# Minibinder substitutions against 6-carboxy-5,6,7,8-tetrahydropterin synthase

A lone isoleucine, set among histidines and charged side chains, marks this largely β-strand site on bacterial 6-carboxy-5,6,7,8-tetrahydropterin synthase. The binder is a helical minibinder of 69 residues. Every structure, gain, loss and tie described here is a computational estimate, not a measurement.

Target sequence: MSSATNSSGYKIAVQRDFIAQHYLFGGDWGAENQLHSHHYEVELLLEGETLDQHGYLVDIVDVENALDEIVSRFRDKTLNDVPDFSGLNPSIEHFSRIVCTTLSDRIKASNVSALEVKIWENEIAWAAFRQVRR

Starting binder: QSRRERIRELIEQVAARAQREGMTPSEAVDELRELMKRRGLAKDQRRALRALQAYLDRLDQIRREEAAR

Structure prediction before any mutation:
């Protein structure tokens, strides 16, 4: 009996880390209601079925630049004050979606069929958001 | 000197420098990462960077508590 993979494809991943602060609102979250920081790790995963004429899924330098651009928006900030989080608790679920959708708009490589952003706020807890492109 | 003690000393060194020179938390993380790489301690980086973050966060909490008095 075989386990079938639904598709064959290429993947590339790039990672960054930074510190930012936040607090939770709209409930009694205990210590989480007070301003505190996390060491965030962000991984961008890009997928696609084809390579360009040079054998690449995407230009890795452009991907690194795009990730650096969006990280600079959040590093050393209080996430609650960054416009992307207006009206939202800055959970890693919301964070991963915001980063993923922004990167999907920024990275134009036609070979990339999906993006996934995964964010850790500590050694064990992560959330991810995946966006398929057409 | 044990590996753990070496890492603790680097964390304390970077934290002290960050306070003295007004480095941002992310700048301190970048500094510790580079120091650990140069000292052959790269496999311990993730835990050490998280320890530095927690230490700096605790200092900020203490300062906020003192200012609220």
């Amino acid at each position: 009996m075989s386990s079938a993979t639904n598709s064959s494809g290429y993947k590339i991943a790039v990672q960054r880390d930074f510190i930012a602060q936040h607090y939770l609102f709209g409930g009694d979250w205990g210590a989480e209601n007070q301003l505190h920081s996390h060491h965030y790790e962000v991984e961008l995963l890009l997928e696609g079925e084809t390579l360009d004429q040079h054998g690449y899924l995407v230009d890795i330098v452009d991907v690194e630049n795009a990730l650096d651009e969006i990280v600079s928006r959040f590093r050393d900030k209080t996430l609650n004050d960054v416009p992307d989080f207006s009206g939202l608790n800055p959970s890693i679920e919301h964070f991963s979606r915001i980063v993923c959708t922004t990167l999907s708009d920024r990275i134009k490589a036609s070979n990339v069929s999906a993006l996934e952003v995964k964010i850790w706020e500590n050694e064990i807890a992560w959330a991810a958001f995946r966006q398929v492109r057409r | 000197q044990s590996r753990r003690e070496r890492i603790r000393e680097l964390i304390e060194q970077v934290a002290a420098r960050a306070q003295r020179e007004g480095m941002t938390p992310s700048e301190a993380v970048d500094e510790l990462r580079e120091l650990m790489k140069r000292r052959g301690l790269a496999k311990d980086q993730r835990r050490a960077l998280r320890a530095l973050q927690a230490y700096l966060d605790r200092l900020d909490q203490i300062r906020r508590e003192e200012a609220a008095r």

At the start, the binder's helix 2 and the loop before it meet target Asp17, Ile19, Arg75 and Asp76, while helix 3 follows the target from Leu35 to Glu41. Each mutant is made from the running best and compared with it, and all substitutions are in the binder.

Mutant 1. Glu12→Leu in helix 1 and Gln45→Arg in helix 3 replace residues with no steady hold on the target. The pair outperforms the start in silico and becomes the running best. Neither new side chain makes a lasting contact, although binder Arg50 now rests against target Glu123. Neither substitution can be credited alone.

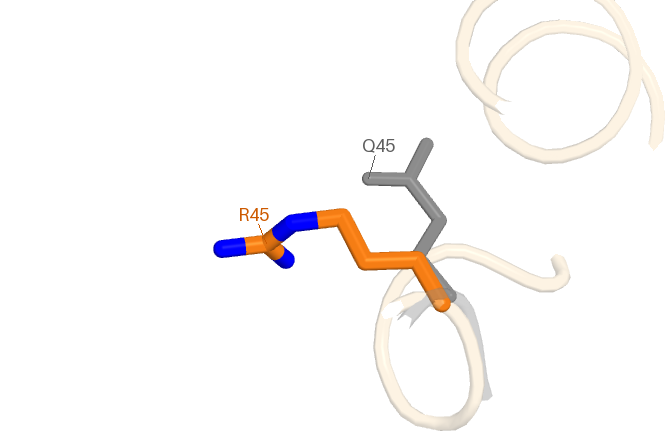
Gln45→Arg, with the old side chain gray and the new one orange; target residues, blue in the close-ups, are too distant to appear here. The close-ups each come from a single predicted structure, whose polar contacts are dashed; the description keeps to bonds found in a majority of the models.

Mutant 2. Pro25→Leu changes a helix 2 residue that lies against target Ile19. The modelled interaction gets much weaker. Leucine still reaches Ile19, but binder Thr24 lets go of target Asp76, and binder Ser26 loses its hydrogen bond to the Ile19 backbone. In this pose, the rigid proline may help position both neighbours.

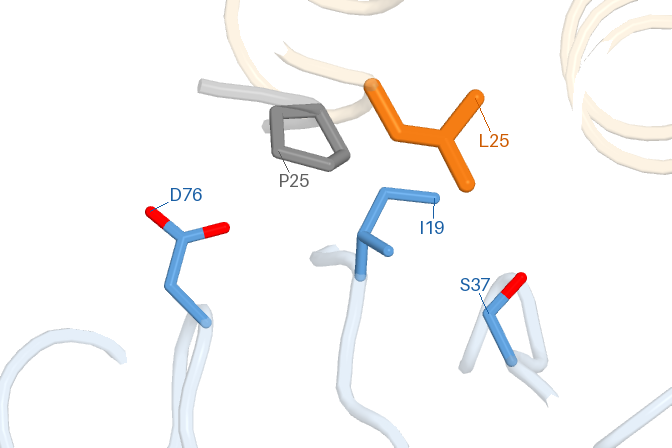
Pro25→Leu with target Ile19, Ser37 and Asp76.

Mutant 3. Arg47→Val replaces a helix 3 arginine that only grazes target Glu123. Predicted binding is essentially unchanged, and the running best stays. Valine grazes the same residue, suggesting that this charge contributes little.

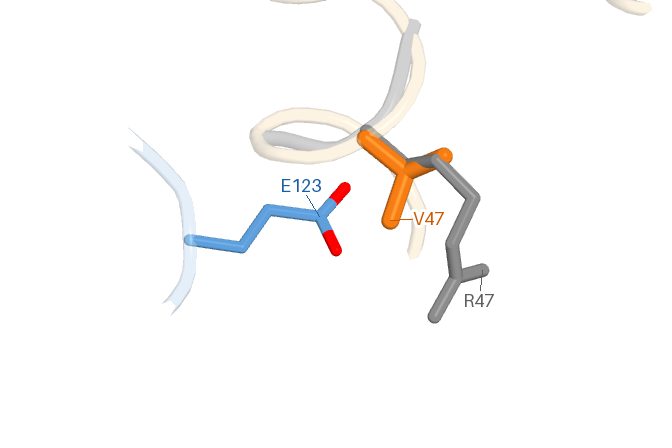
Arg47→Val beside target Glu123.

Mutant 4. Arg33→Lys alters helix 2's salt bridge to target Asp17, and Gln53→Thr shortens a helix 3 residue that touches target Ile19, His38 and His39 and hydrogen-bonds to Ser37. Together they are predicted to destabilize the complex. Lysine keeps the bridge and threonine the packing, but the bonds to Ser37 disappear, as does binder Arg64's packing against target Leu35. Threonine's shorter reach may be responsible, though its effect is not isolated.

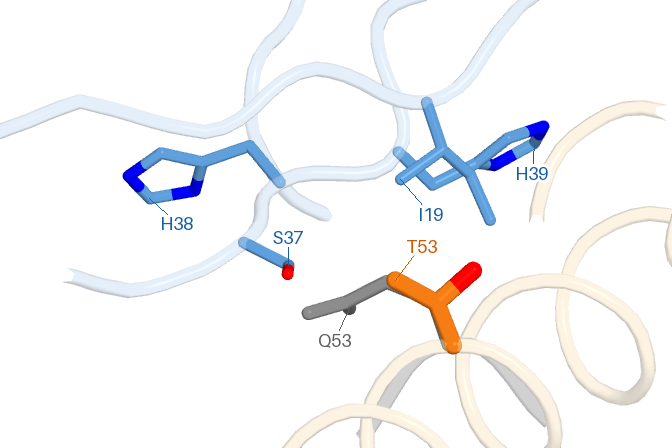
Gln53→Thr with target Ile19, Ser37, His38 and His39.

Mutant 5. Ala48→Val enlarges a helix 3 residue with no stable target contact. The modelled interaction gets stronger, and Val48 is carried forward. Valine makes no steady contact either, but the pose shifts. Binder Leu52 now meets target His39, Leu56 meets target Ile19, and Leu49 moves from His39 to target Glu123. The salt bridges from binder Asp30 and Arg46 to target Arg75 and Glu41, respectively, are lost. The benefit is probably indirect, through better seating of the leucines.

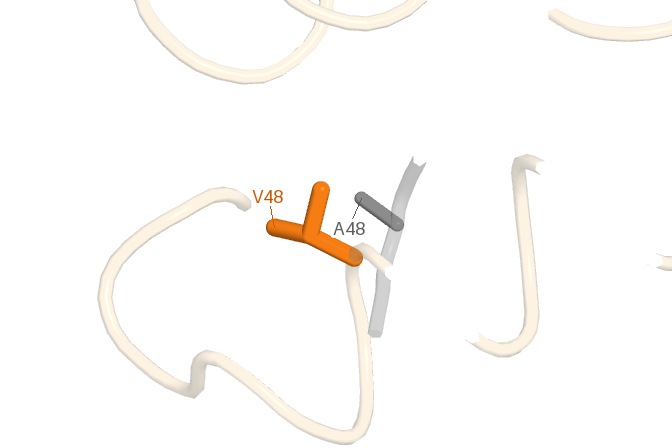
Ala48→Val, with no target residue near enough to draw.

Mutant 6. Leu49→Thr puts a small polar side chain where helix 3 leans on target Glu123. This mutant underperforms in silico. Threonine keeps that contact and adds a hydrogen bond to target Glu41, and binder Gln53 gains bonds to the target backbone, but binder Thr24 loses its bond to target Asp76. The new bonds apparently do not repay that loss and the reduced nonpolar surface.

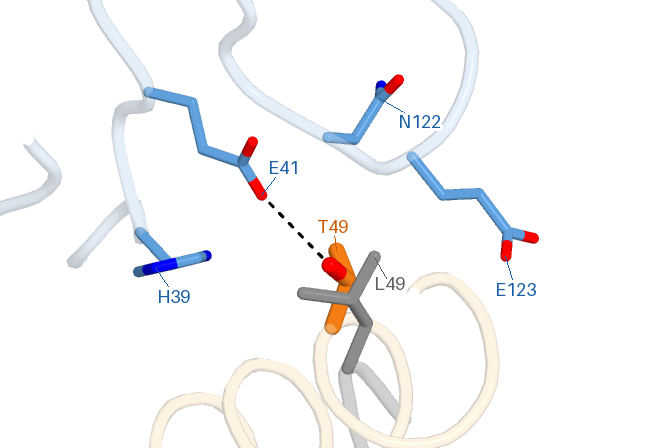
Leu49→Thr with target His39, Glu41, Asn122 and Glu123.

Mutant 7. Ser26→Lys replaces a helix 2 serine that touches target Arg75 and hydrogen-bonds to Asp76 and the Ile19 backbone. It is predicted to destabilize the complex severely. Lysine instead lies against target Phe18 and forms a salt bridge with Asp17. Binder Thr24 loses its bond to Asp76, and binder Asp30 sits near the like-charged Asp17. A new salt bridge seems a poor exchange for serine's short-range network.

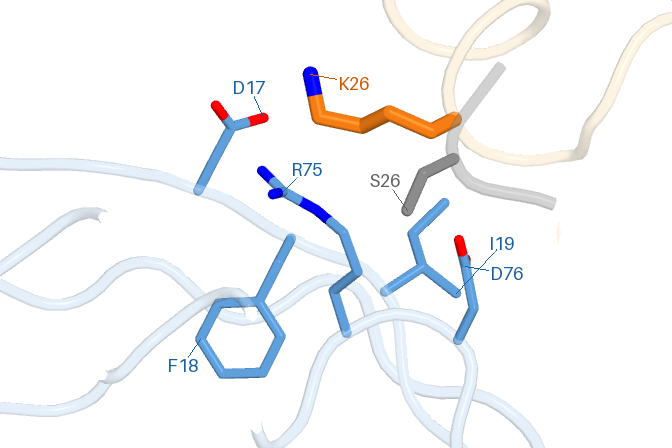
Ser26→Lys with target Asp17, Phe18, Ile19, Arg75 and Asp76.

Mutant 8. Gln53→Met and Leu56→Gly both fall in helix 3, where Gln53 now only brushes target Ser37 and His39, while Leu56 nestles among target Ile19, Ser37, His38 and His39. The mutant underperforms badly in silico. No reliable pose emerges, so its contacts cannot be read. Glycine removes a well-packed side chain and favors helices poorly, which is a plausible cause, but methionine may contribute.

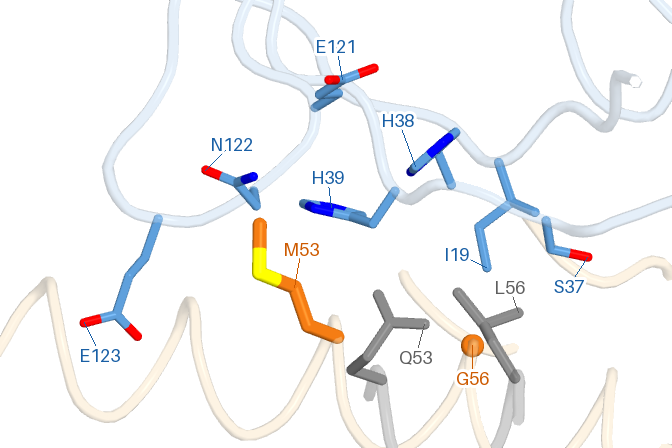
Leu56→Gly and Gln53→Met with target Ile19, Ser37 to His39, and Glu121 to Glu123.

Mutant 9. Ser26→Lys, at the serine bonded to target Ile19 and Asp76, is paired with Arg64→Leu, at a helix 3 residue hydrogen-bonded to target Gln34. The modelled interaction weakens sharply. Leucine stays against Gln34 without the bond, and lysine again bridges to target Asp17 while the hydrogen bonds to Asp76 vanish. Given mutant 7, the lysine could be enough to explain the drop.

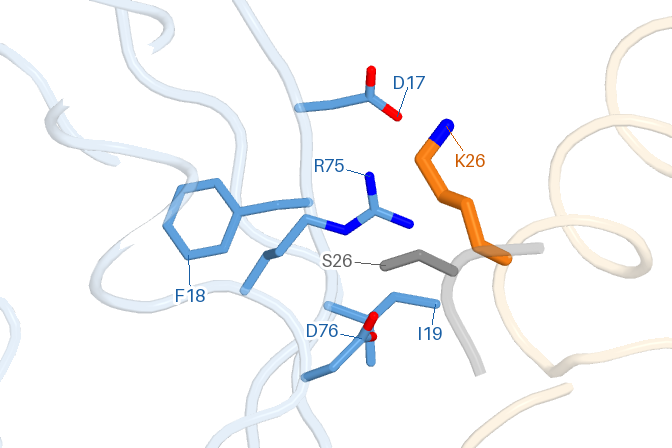
Ser26→Lys among target Asp17, Phe18, Ile19, Arg75 and Asp76.

Mutant 10. Asp60→Thr changes a helix 3 aspartate that sits against target His36 and hydrogen-bonds to both the side chain and backbone of Ser37. A large destabilization is predicted. Threonine holds no steady contact, probably because it lacks the carboxylate's reach and paired acceptor oxygens.

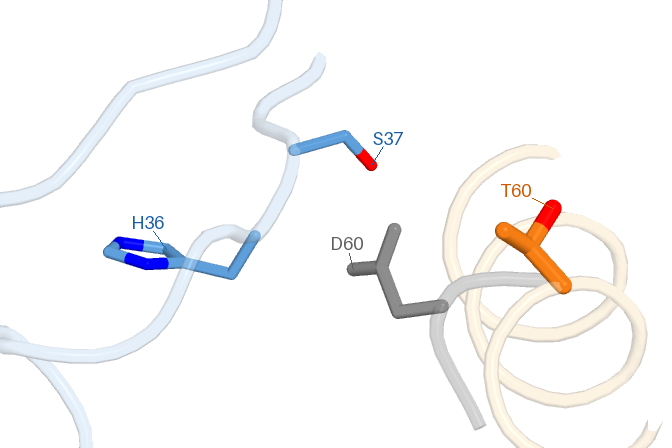
Asp60→Thr with target His36 and Ser37.

Mutant 11. Asp60→Tyr puts an aromatic ring in place of the same partner of target His36 and Ser37. In silico, it underperforms by a wide margin. Tyrosine only skims target Gln21 and Leu35, and the pose shifts, undoing the leucine contacts gained in mutant 5. Extra size appears to be no replacement for the bonds to Ser37.

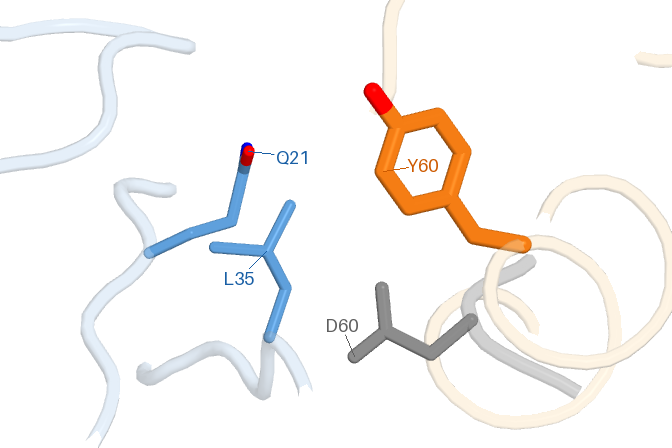
Asp60→Tyr with target Gln21 and Leu35, the old binder laid onto the new pose.

Mutant 12. Pro25→Leu returns on the Val48 background, where the proline touches target Ile19 and Asp76. The modelled interaction holds about level, and proline stays. Leucine contacts target Ile19 and Gln21. Binder Thr24 again loses its bond to Asp76, but Ser26 keeps its bonds, and binder Gln53 and Asp60 gain new ones to target Ser37 and Gln21, respectively. These differences may explain the contrast with mutant 2.

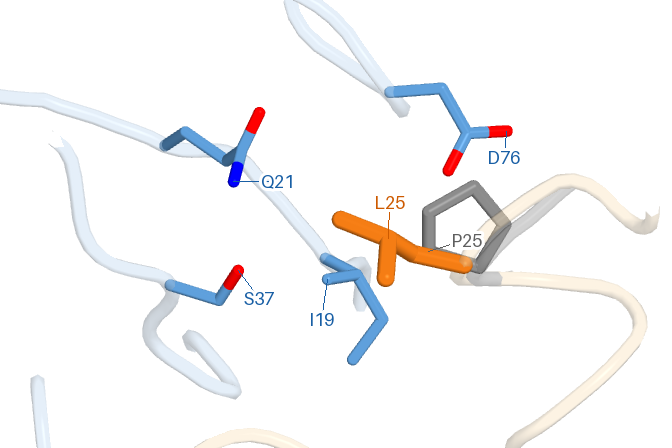
Pro25→Leu with target Ile19, Gln21, Ser37 and Asp76.

Mutant 13. Arg45→Gln restores the starting residue at a position that now forms a salt bridge with target Glu41. The reversal is predicted to destabilize the complex greatly. The binder can no longer be placed with confidence, which suggests that the shifted pose relies on this arginine.

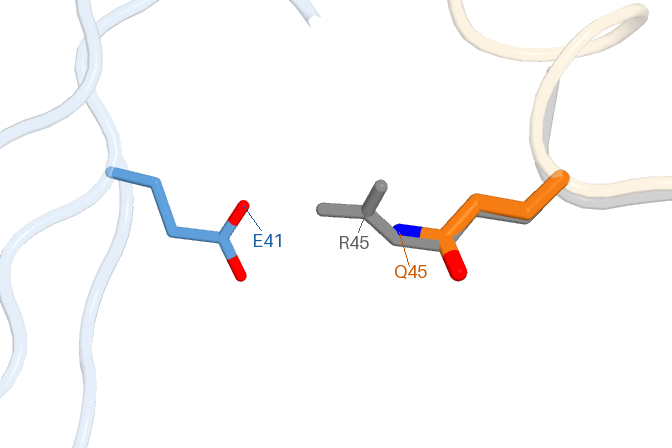
Arg45→Gln beside target Glu41.

Mutant 14. Arg45→Asn swaps the same partner of target Glu41 for a shorter amide. The modelled interaction gets weaker. Asparagine makes no steady contact. Loss of the salt bridge fits both amides, though the contacts do not explain why glutamine fares worse.

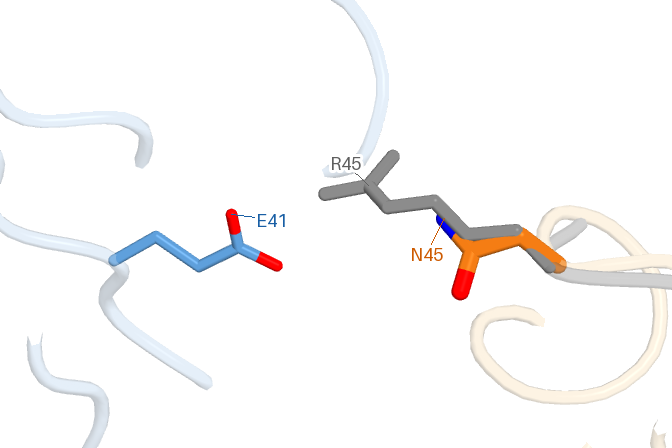
Arg45→Asn beside target Glu41.

Mutant 15. Leu52→Phe changes a helix 3 residue resting on target His39. It is predicted to stabilize the complex and becomes the running best. Phenylalanine keeps the same partner, and no other contacts change. Its flat ring may cover the histidine more fully.

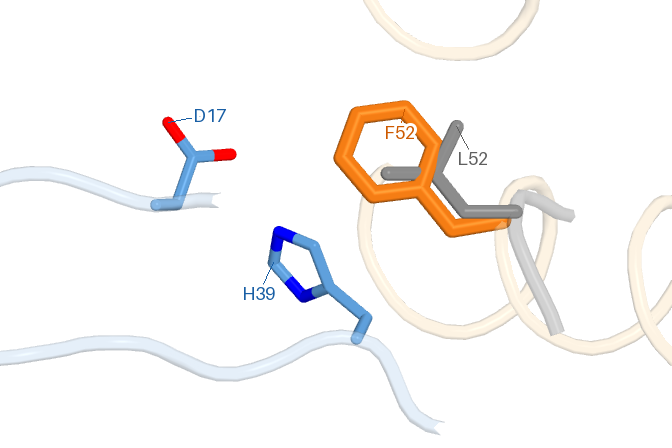
Leu52→Phe with target Asp17 and His39.

Mutant 16. Arg45→Glu reverses the charge facing target Glu41, and Asp60→Asn neutralizes the residue at target His36 and Ser37. The pair underperforms heavily in silico and yields no dependable pose. Repulsion from Glu41 and poorer bonding to Ser37 are both plausible, but cannot be separated.

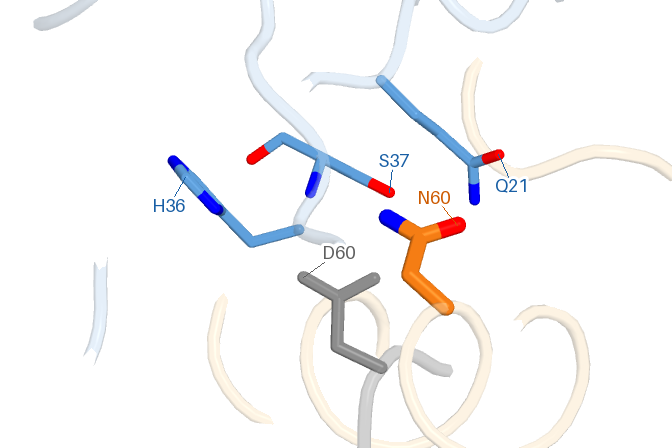
Asp60→Asn with target Gln21, His36 and Ser37, the mutant laid onto the earlier design's pose.

Mutant 17. Pro25→Leu, next to target Ile19 and Asp76, is combined with Leu49→Thr, next to target Glu123. The modelled interaction becomes far weaker. Leucine keeps Ile19 but not Asp76, while threonine keeps Glu123 and hydrogen-bonds to target Glu41. Threonine was also unfavorable in mutant 6, but these modest contact changes do not explain the size of the drop.

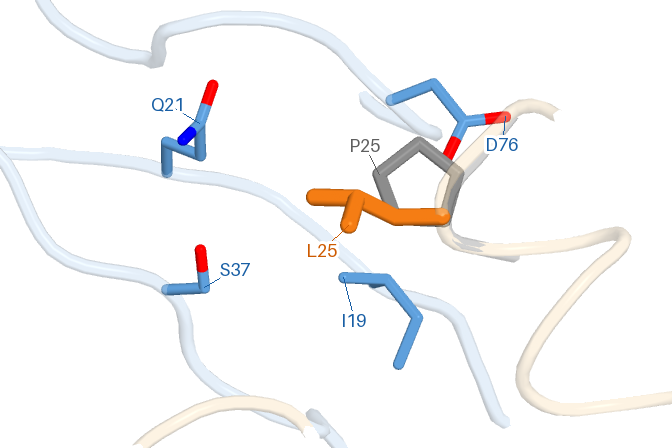
Pro25→Leu near target Ile19, Gln21, Ser37 and Asp76.

The overall best is mutant 15, which carries Glu12→Leu, Gln45→Arg, Ala48→Val and Leu52→Phe. It far outperforms the start in silico, and its interface is predicted with confidence.

Final binder: QSRRERIRELILQVAARAQREGMTPSEAVDELRELMKRRGLAKDRRRVLRAFQAYLDRLDQIRREEAAR

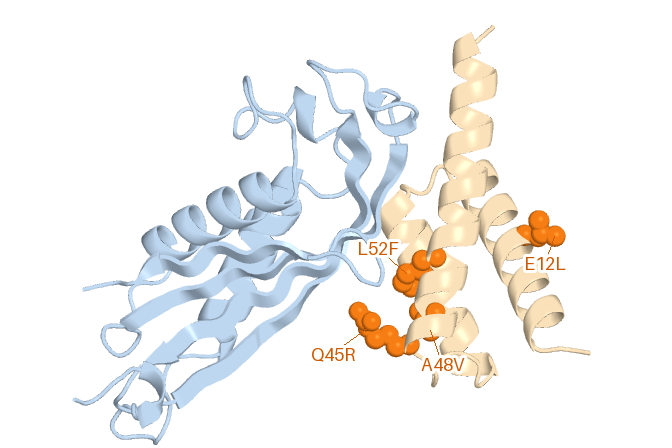
The final complex, with the target pale blue, the binder pale orange and side chains that differ from the start as orange spheres.

Against this target, the predictions favor a nonpolar centre flanked by well-placed polar groups. Binder Pro25, Val29 and Leu56 cover target Ile19, an aromatic ring at position 52 meets target His39, and leucine is preferred over threonine at 49. Valine at 48 appears to help indirectly, by influencing the pose. Around this centre, the small hydroxyl residues Thr24 and Ser26 bond to target Asp76, the Asp60 carboxylate bonds to target Ser37, and Arg33 and Arg45 pair with target Asp17 and Glu41, respectively.

The predictions disfavor a long charged side chain at binder position 26, loss of the positive charge at 45, replacement of the aspartate at 60 and, less certainly, glycine at 56. They also caution against gaining a hydrogen bond or salt bridge at the expense of the network around target Asp76.